The target was a phage terminase small subunit-related protein from Bacillaceae, possibly a single domain of it.

Target sequence: MDDTKELDIEDYKQLKTTDIAKNLDIAESTVRKYAQVLEKQGYQFRKDPTLGRIYTSFDELAVNELIKRCQNRIRYGG

Starting nanobody, numbered sequentially along the chain: QVQLQESGGGSVQAGGSLTLSCAASGYLIVLFSNGWFRQAPGKENEGVAAIRPFSGSTTYADSVKGRFTISRDNAKDTVYLRMNSLKPEDTAIYYCASRNYGSGGRASYKYWGQGTQVTVSS

The two are predicted to dock like this:
């Protein structure tokens, strides 16, 4: 059983923080905040010693999913 | 803190059906590959089925293709294994497992449940 090929990070477009912020219509600081939340859940980002997190389009999907869940949780819990 | 808890195991006669559930907490299952593994007495742990993040693409071991179906409910953070046409050879402890993903990449399943016994009698 091989479930890794669709998810090979080499197949995903590299993005900057500004790209994700623009694509998701959020501030760059909000991208970084959600990245930290994802890391607390065991999600791992590629990191550069100088540049910090290196994002891909897969990571953008993960940030967007977290946004959806936070919005839904607020609506249900409110 | 990621936690996985299996349920739905039990005893069934050959040809029967069971559905296993895996309740996840501490992470969003849609972001990870989630799978089912099994270990029969005296045998190595083997992968049974997996479901990929987001797309929900599935893979199966050859021994279960056409009989087992993996699925997930992202709202409940629960993964399922529907097992039909069960055979005595399917007797094993079944484990739910999760592989965390991200641009940093992970190759192995890191999070495991405690297991649920499935026994198929002839």
């Amino acid at each position: 059983m091989d479930d890794t090929k669709e998810l090979d990070i080499e197949d995903y477009k590299q993005l900057k923080t500004t790209d994700i912020a623009k694509n998701l219509d959020i501030a760059e600081s909000t991208v970084r905040k959600y990245a930290q939340v994802l890391e607390k859940q065991g999600y791992q980002f590629r990191k550069d010693p100088t540049l910090g997190r290196i994002y891909t389009s897969f990571d953008e999907l993960a940030v967007n999913e977290l946004i959806k869940r936070c919005q839904n949780r607020i609506r249900y819990g409110g | 803190q990621v936690q996985l808890q299996e349920s739905g195991g039990g005893s069934v006669q050959a040809g029967g059906s069971l559905t296993l559930s895996c309740a996840a907490s501490g992470y969003l299952i849609v972001l990870f590959s989630n799978g089912w593994f099994r270990q029969a007495p005296g045998k190595e742990n083997e992968g049974v089925a997996a479901i990929r993040p987001f797309s929900g693409s599935t893979t199966y071991a050859d021994s279960v293709k056409g009989r087992f179906t993996i699925s997930r409910d992202n709202a409940k953070d629960t993964v399922y294994l529907r097992m039909n046409s069960l055979k005595p050879e399917d007797t094993a402890i079944y484990y739910c497992a999760s592989r965390n993903y991200g641009s940093g990449g992970r190759a192995s399943y890191k999070y495991w449940g405690q297991g649920t016994q499935v026994t198929v009698s002839s």

All structures and effects on binding described here were computed, not measured.

The first design combined R52H in CDR2 with G104L in CDR3 and was predicted to bind worse than the starting nanobody, which remained the baseline. R52 had hydrogen-bonded to the backbone of target D2 and D3 and rested against D3, E6 and L7, while G104 had made a backbone hydrogen bond with target Q44. The variant could not be placed reliably, so its contacts were unknown. Histidine may have lacked the reach and charge to suit the target's acidic N-terminus, but either replacement could have been responsible.

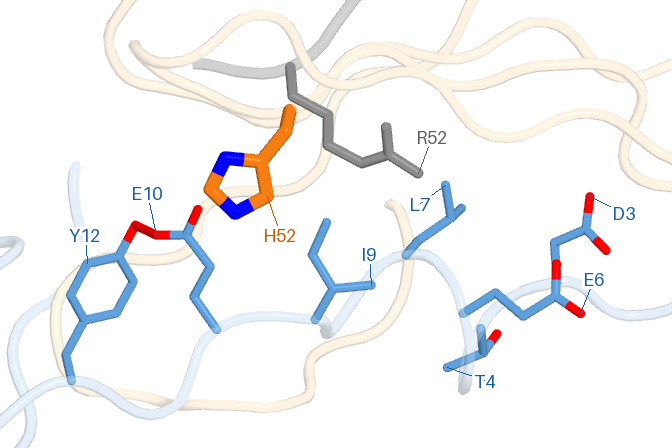
R52H, with the old side chain in gray, the new one in orange and target residues, including D3, E6 and L7, in blue. Each close-up shows one of several predicted models, with close polar atoms joined by dashes; the description keeps to bonds found in a majority of the models.

G26Q and L28I, both in CDR1, were together predicted to stabilize the complex and became the new baseline. Position 26 only grazed target Q41, before and after. I28 kept the leucine's contacts with L66 and R69 on a target helix and also reached Q41. Elsewhere, binder L31 gained packing against target Y43 and binder Y109 against target D3, while binder A50 lost target M1. The branched isoleucine may have fitted better between the helices, though it was not tested alone.

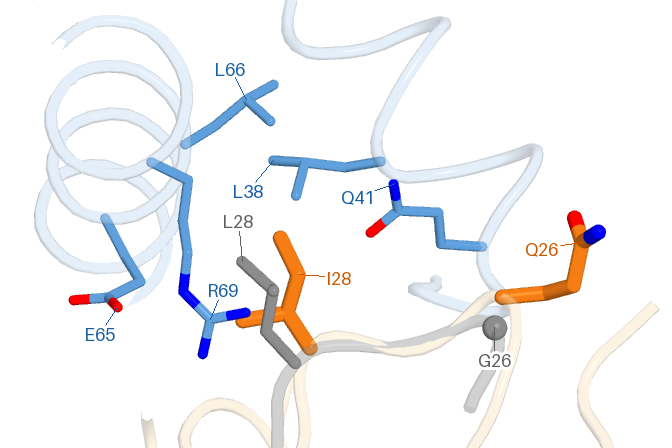
L28I and G26Q beside target Q41, L66 and R69.

L31F, also in CDR1, was strongly disfavored by the calculation and was dropped. The leucine had sat against target Y43, A62 and E65, where a loop met a helix. No dependable model of the phenylalanine complex emerged, but a plausible reading is that this space was too tight for a rigid aromatic ring.

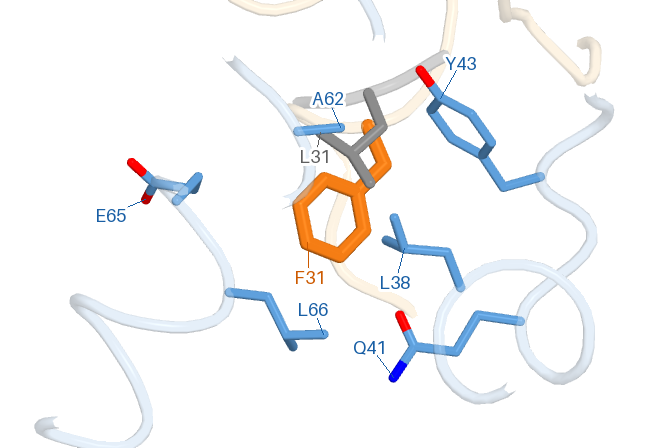
L31F among target Y43, A62, E65 and L66.

With G102K in CDR3, predicted binding improved, and the replacement joined the baseline. The glycine had only brushed target Y43, Q44, F58 and D59, and the lysine lay just as lightly against I9, Q44, F45 and R46. Nearby, binder Y101 gained a hydrogen bond to target T56. However, binder R99 lost its salt bridge to target D3, and binder S103 its hydrogen bonds to target R46 and D59. The loop may have settled differently without the flexible glycine, but this mixed exchange did not clearly explain the gain.

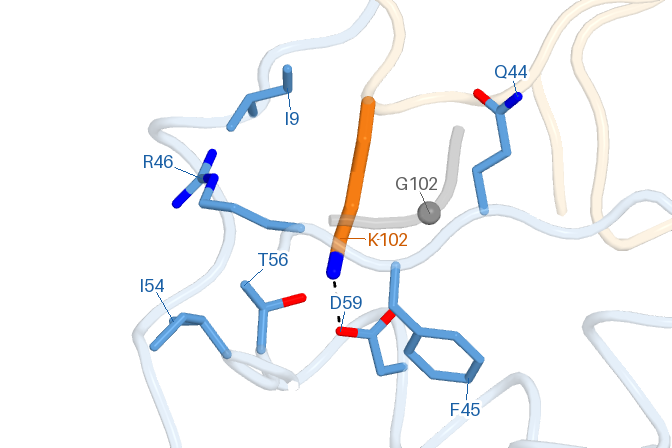
G102K near target I9, Q44, F45 and R46, with the old binder laid onto the new pose.

R52E in CDR2 with Y101I in CDR3 gave a much poorer predicted binder, and neither was kept. In the baseline, R52 had hydrogen-bonded to the backbone of target K5 and E6 and leaned on L7, whereas the glutamate made no lasting contact. Y101 had touched target L7, Y12, Y43 and F58 and bonded to T56, of which isoleucine retained only F58. A negative charge beside an acidic segment and the loss of a broad ring probably both hurt, outweighing a new contact between binder F54 and target E65.

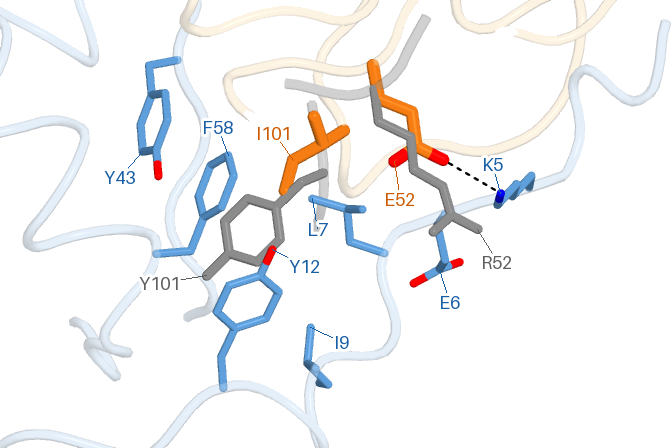
Y101I and R52E with target K5, E6, L7, Y12, Y43 and F58.

N100Y in CDR3 was predicted to destabilize the complex greatly, so the baseline stood. The asparagine had hydrogen-bonded to the backbone of target G42 and Q44 while lying against Y43 and Q44. Tyrosine bonded to and touched Q44 alone. Binder Y111 also lost its bond to the target G42 backbone, although binder F54 gained contact with target E65. A compact amide seemed better suited than a long phenol to the exposed backbone of this target loop.

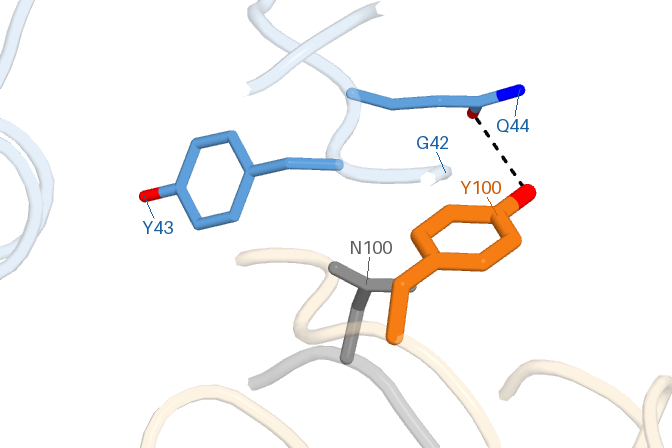
N100Y against target G42, Y43 and Q44.

R106Q in CDR3 left predicted binding essentially unchanged and was not carried forward. The arginine had only skimmed target D3 and T4, and the glutamine skimmed D3. Despite the nearby acidic residue, a positive charge so loosely engaged apparently contributed little.

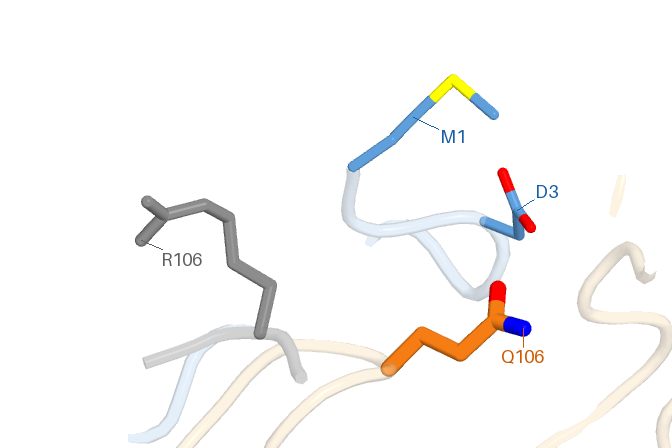
R106Q near target M1 and D3, with the old binder laid onto the new pose.

The design carrying F32L in CDR1 was predicted to bind far worse and was set aside. The phenylalanine had covered target G42 and Y43, but leucine found no stable contact, and the binder shifted. Binder N100 lost its packing with target Y43 and its bond to the Q44 backbone, and binder L31 lost target E65. New contacts from binder Y27 to target G42 and from binder R99 to target D3 did not compensate. A flat ring over the glycine-containing loop probably helped hold the neighboring contacts in place.

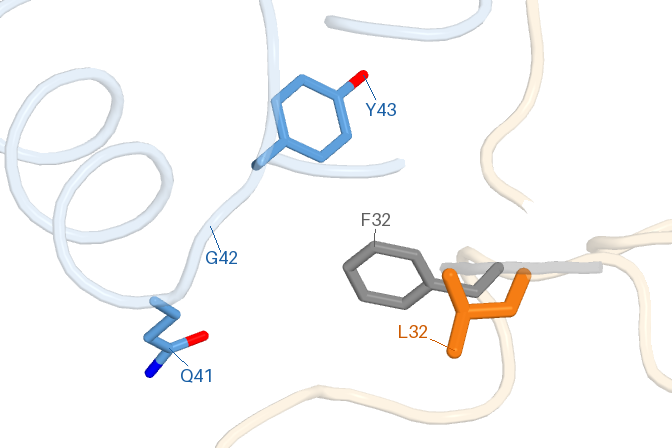
F32L beside target Q41, G42 and Y43.

R99V in CDR3 sharply reduced predicted binding, and the arginine stayed. R99 had lain against target L7 in the baseline, while valine made no persistent contact and the binder moved on the target. Since the salt bridge to target D3 was already absent from the baseline model, the loss may have reflected arginine's length as well as its charge.

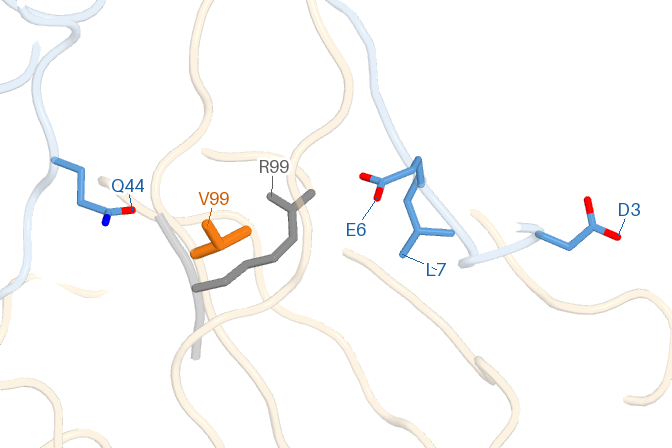
R99V with target D3, E6, L7 and Q44.

Y101W was disfavored by the calculation and was not adopted. Tryptophan preserved the packing with target Y12, Y43 and F58 and formed a hydrogen bond to Y43, but gave up the tyrosine's contact with L7 and its bond to T56. A larger aromatic thus appeared able to occupy the site without reproducing the tyrosine's shape or the placement of its hydroxyl.

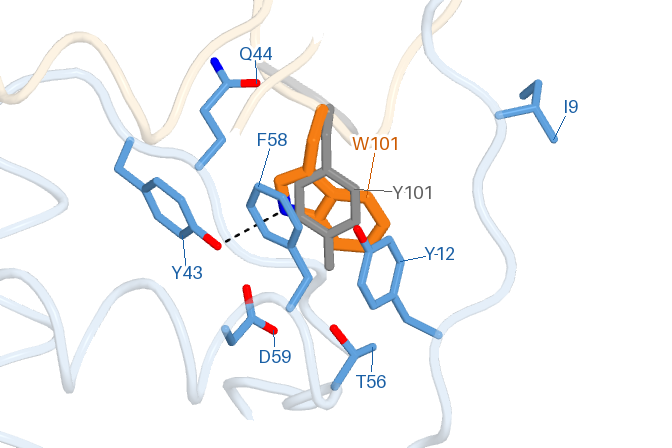
Y101W among target Y12, Y43, T56 and F58.

Pairing N100Y with G104V in CDR3 produced a far poorer predicted binder, leaving the baseline as it was. Y100 retained a backbone bond and packing at target Q44 but lost the asparagine's hold on G42 and Y43, and binder Y111 again lost its bond to target G42. Position 104 had no sustained contact as either glycine or valine. The result resembled that of N100Y alone, with no sign of rescue by the valine.

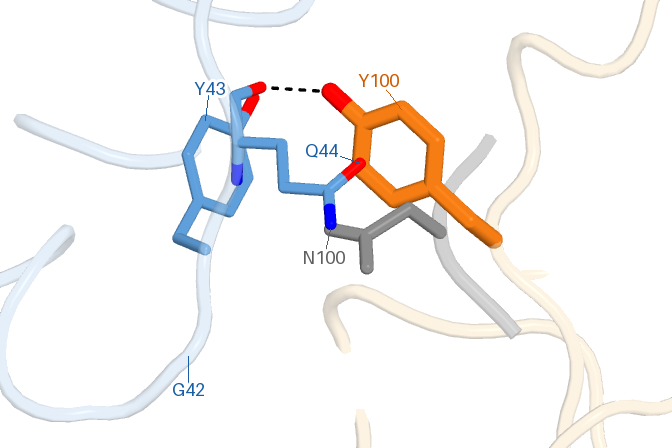
N100Y with target G42, Y43 and Q44.

F32Y together with N100Y was predicted to bind worse, and both were discarded. Y32 exchanged the phenylalanine's packing on target G42 and Y43 for a hydrogen bond to the Y43 backbone. Y100 lay along target G42, Y43 and Q44 and bonded to the G42 backbone, but the bond to Q44 was gone, as was that from binder Y111 to target G42. The penalty was smaller than for N100Y alone, suggesting that F32Y partly accommodated the bulky Y100, though not that it would help by itself.

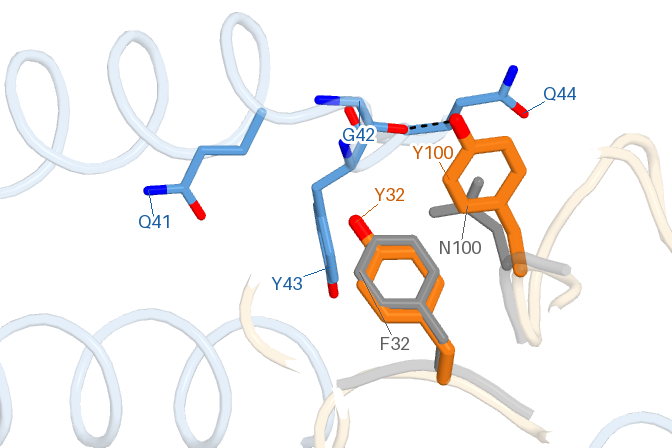
N100Y and F32Y around target Q41, G42, Y43 and Q44.

Y27Q and F32P in CDR1 were jointly predicted to destabilize the complex severely and were not retained. Y27 had rested on target Q41, and F32 on G42 and Y43. The variant had no trustworthy placement from which to read new contacts. Proline removed the aromatic ring and would restrict the loop's backbone, making it the likelier cause in light of F32L, although the two replacements were not separated.

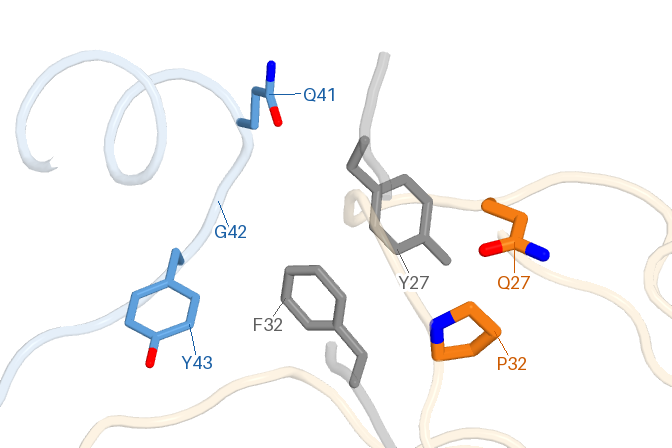
F32P and Y27Q near target Q41, G42 and Y43.

With F54V in CDR2 and G104F in CDR3, predicted binding was greatly reduced, and the baseline was kept. F54 had spanned F58 and L61 on a target helix, whereas valine reached only F58, and binder L31 lost its contact with target E65. Position 104 again had no regular partner before or after. Poorer coverage of the hydrophobic helix face was a reasonable explanation, but an effect of G104F on the shape of CDR3 could not be excluded.

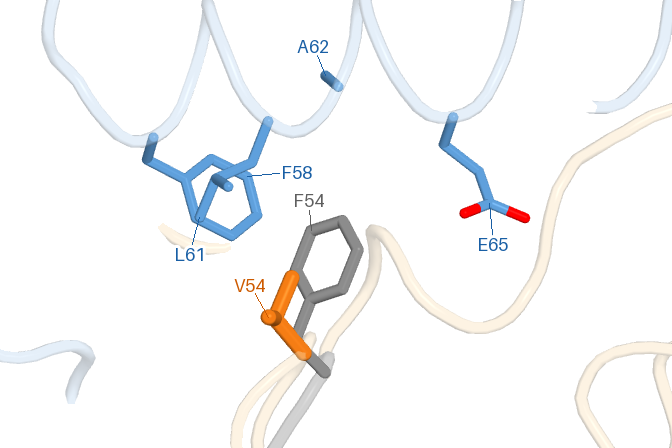
F54V against target F58, L61, A62 and E65.

P53F in CDR2 made a poorer predicted binder, so the proline remained. Phenylalanine kept the proline's contact with target F58 and added D8, and binder T59 gained contact with target D3. These additions did not explain the decline. Proline may have been holding the CDR2 turn in a useful shape.

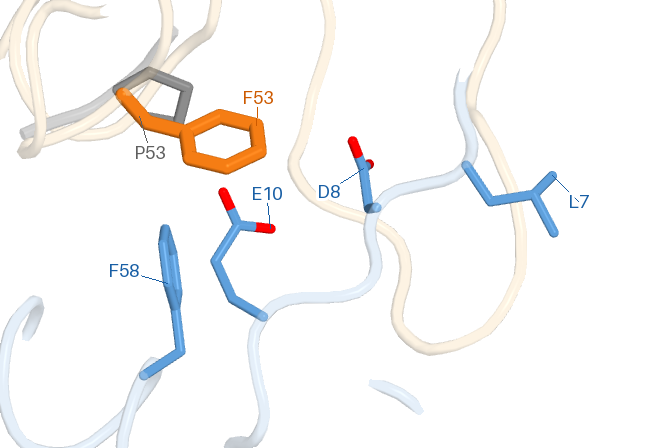
P53F beside target L7, D8, E10 and F58.

R99I was heavily disfavored by the calculation and went no further. The arginine had contacted target L7, and the isoleucine variant yielded no reliable binding arrangement. Together with R99V, this suggested that a short, branched hydrophobic side chain could not stand in for a long, positive one near the target's acidic N-terminus.

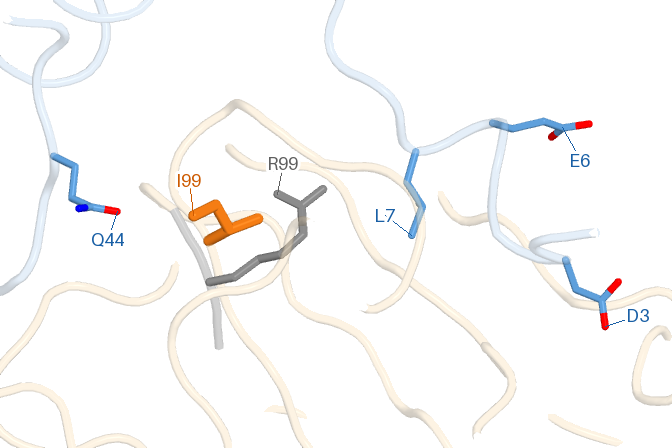
R99I near target D3, E6, L7 and Q44.

The combination of N100L and G104R was predicted to bind much worse and was rejected. Leucine still touched target Q44 but lost Y43 and the hydrogen bonds to the G42 and Q44 backbone. Like the glycine before it, R104 did not consistently engage the target. Because leucine is close to asparagine in size but has no polar group, the result pointed to the amide's hydrogen bonds, although G104R may have contributed.

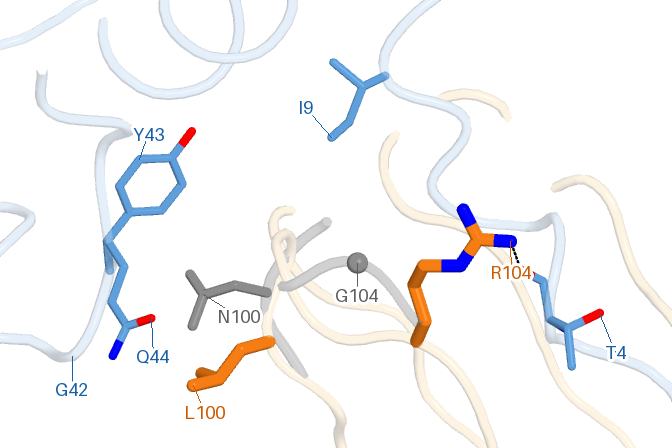
N100L and G104R with target T4, I9, G42, Y43 and Q44.

Y27G in CDR1 was favored by the calculation and became the baseline. The tyrosine had packed against target Q41, which glycine scarcely reached. However, binder V2 gained a backbone-to-backbone hydrogen bond with Q41, and the backbone of binder I28 also bonded to that residue. Removing the ring probably let the nanobody's main chain approach the end of this target helix.

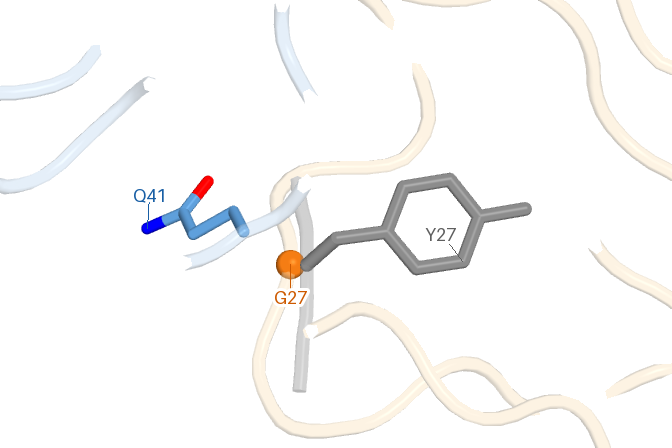
Y27G beside target Q41.

The best design overall carried G26Q, Y27G, L28I and G102K. It was predicted to bind far better than the starting nanobody, and its interface was modelled with confidence.

Final sequence: QVQLQESGGGSVQAGGSLTLSCAASQGIIVLFSNGWFRQAPGKENEGVAAIRPFSGSTTYADSVKGRFTISRDNAKDTVYLRMNSLKPEDTAIYYCASRNYKSGGRASYKYWGQGTQVTVSS

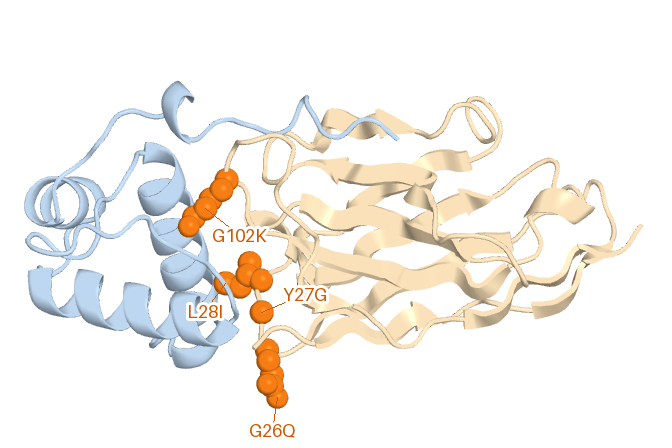
The whole final complex, with the target in pale blue, the binder in pale orange and the side chains that differ from the start as orange spheres.

Taken together, the predictions favored a binder that gripped the target's G42–Q44 loop and covered the adjacent helix. The loop was best served by a small amide at binder position 100 to bond with its backbone and a phenylalanine at 32 to lie across it, supported by binder Y111 at target G42. Tyrosine at 101 bridged target Y43 and F58 and, in the final model, hydrogen-bonded to T56 and D59. Along the helix, the calculation favored well-fitted hydrophobic side chains: binder P53 and F54 at the target's F58/L61 patch, L31 at target A62 and E65, and I28 at target L66 and R69. Binder framework residues N74 and D77 added polar contacts to R69.

At the target's acidic N-terminus, the predictions favored keeping long, positive side chains, most clearly binder R99, which paired with target D3 in the final model, and probably R52. Near target Q41 they favored glycine at binder position 27, leaving room for backbone hydrogen bonds, and at 102 they preferred lysine to glycine for less evident reasons. They argued against an aromatic at 31 or 53, tyrosine or leucine at 100, short branched residues at 99, tryptophan at 101 and loss of the ring at 32. Designs that lost the ring at 54 or 101 or replaced G104 were also disfavored, though each carried a second replacement.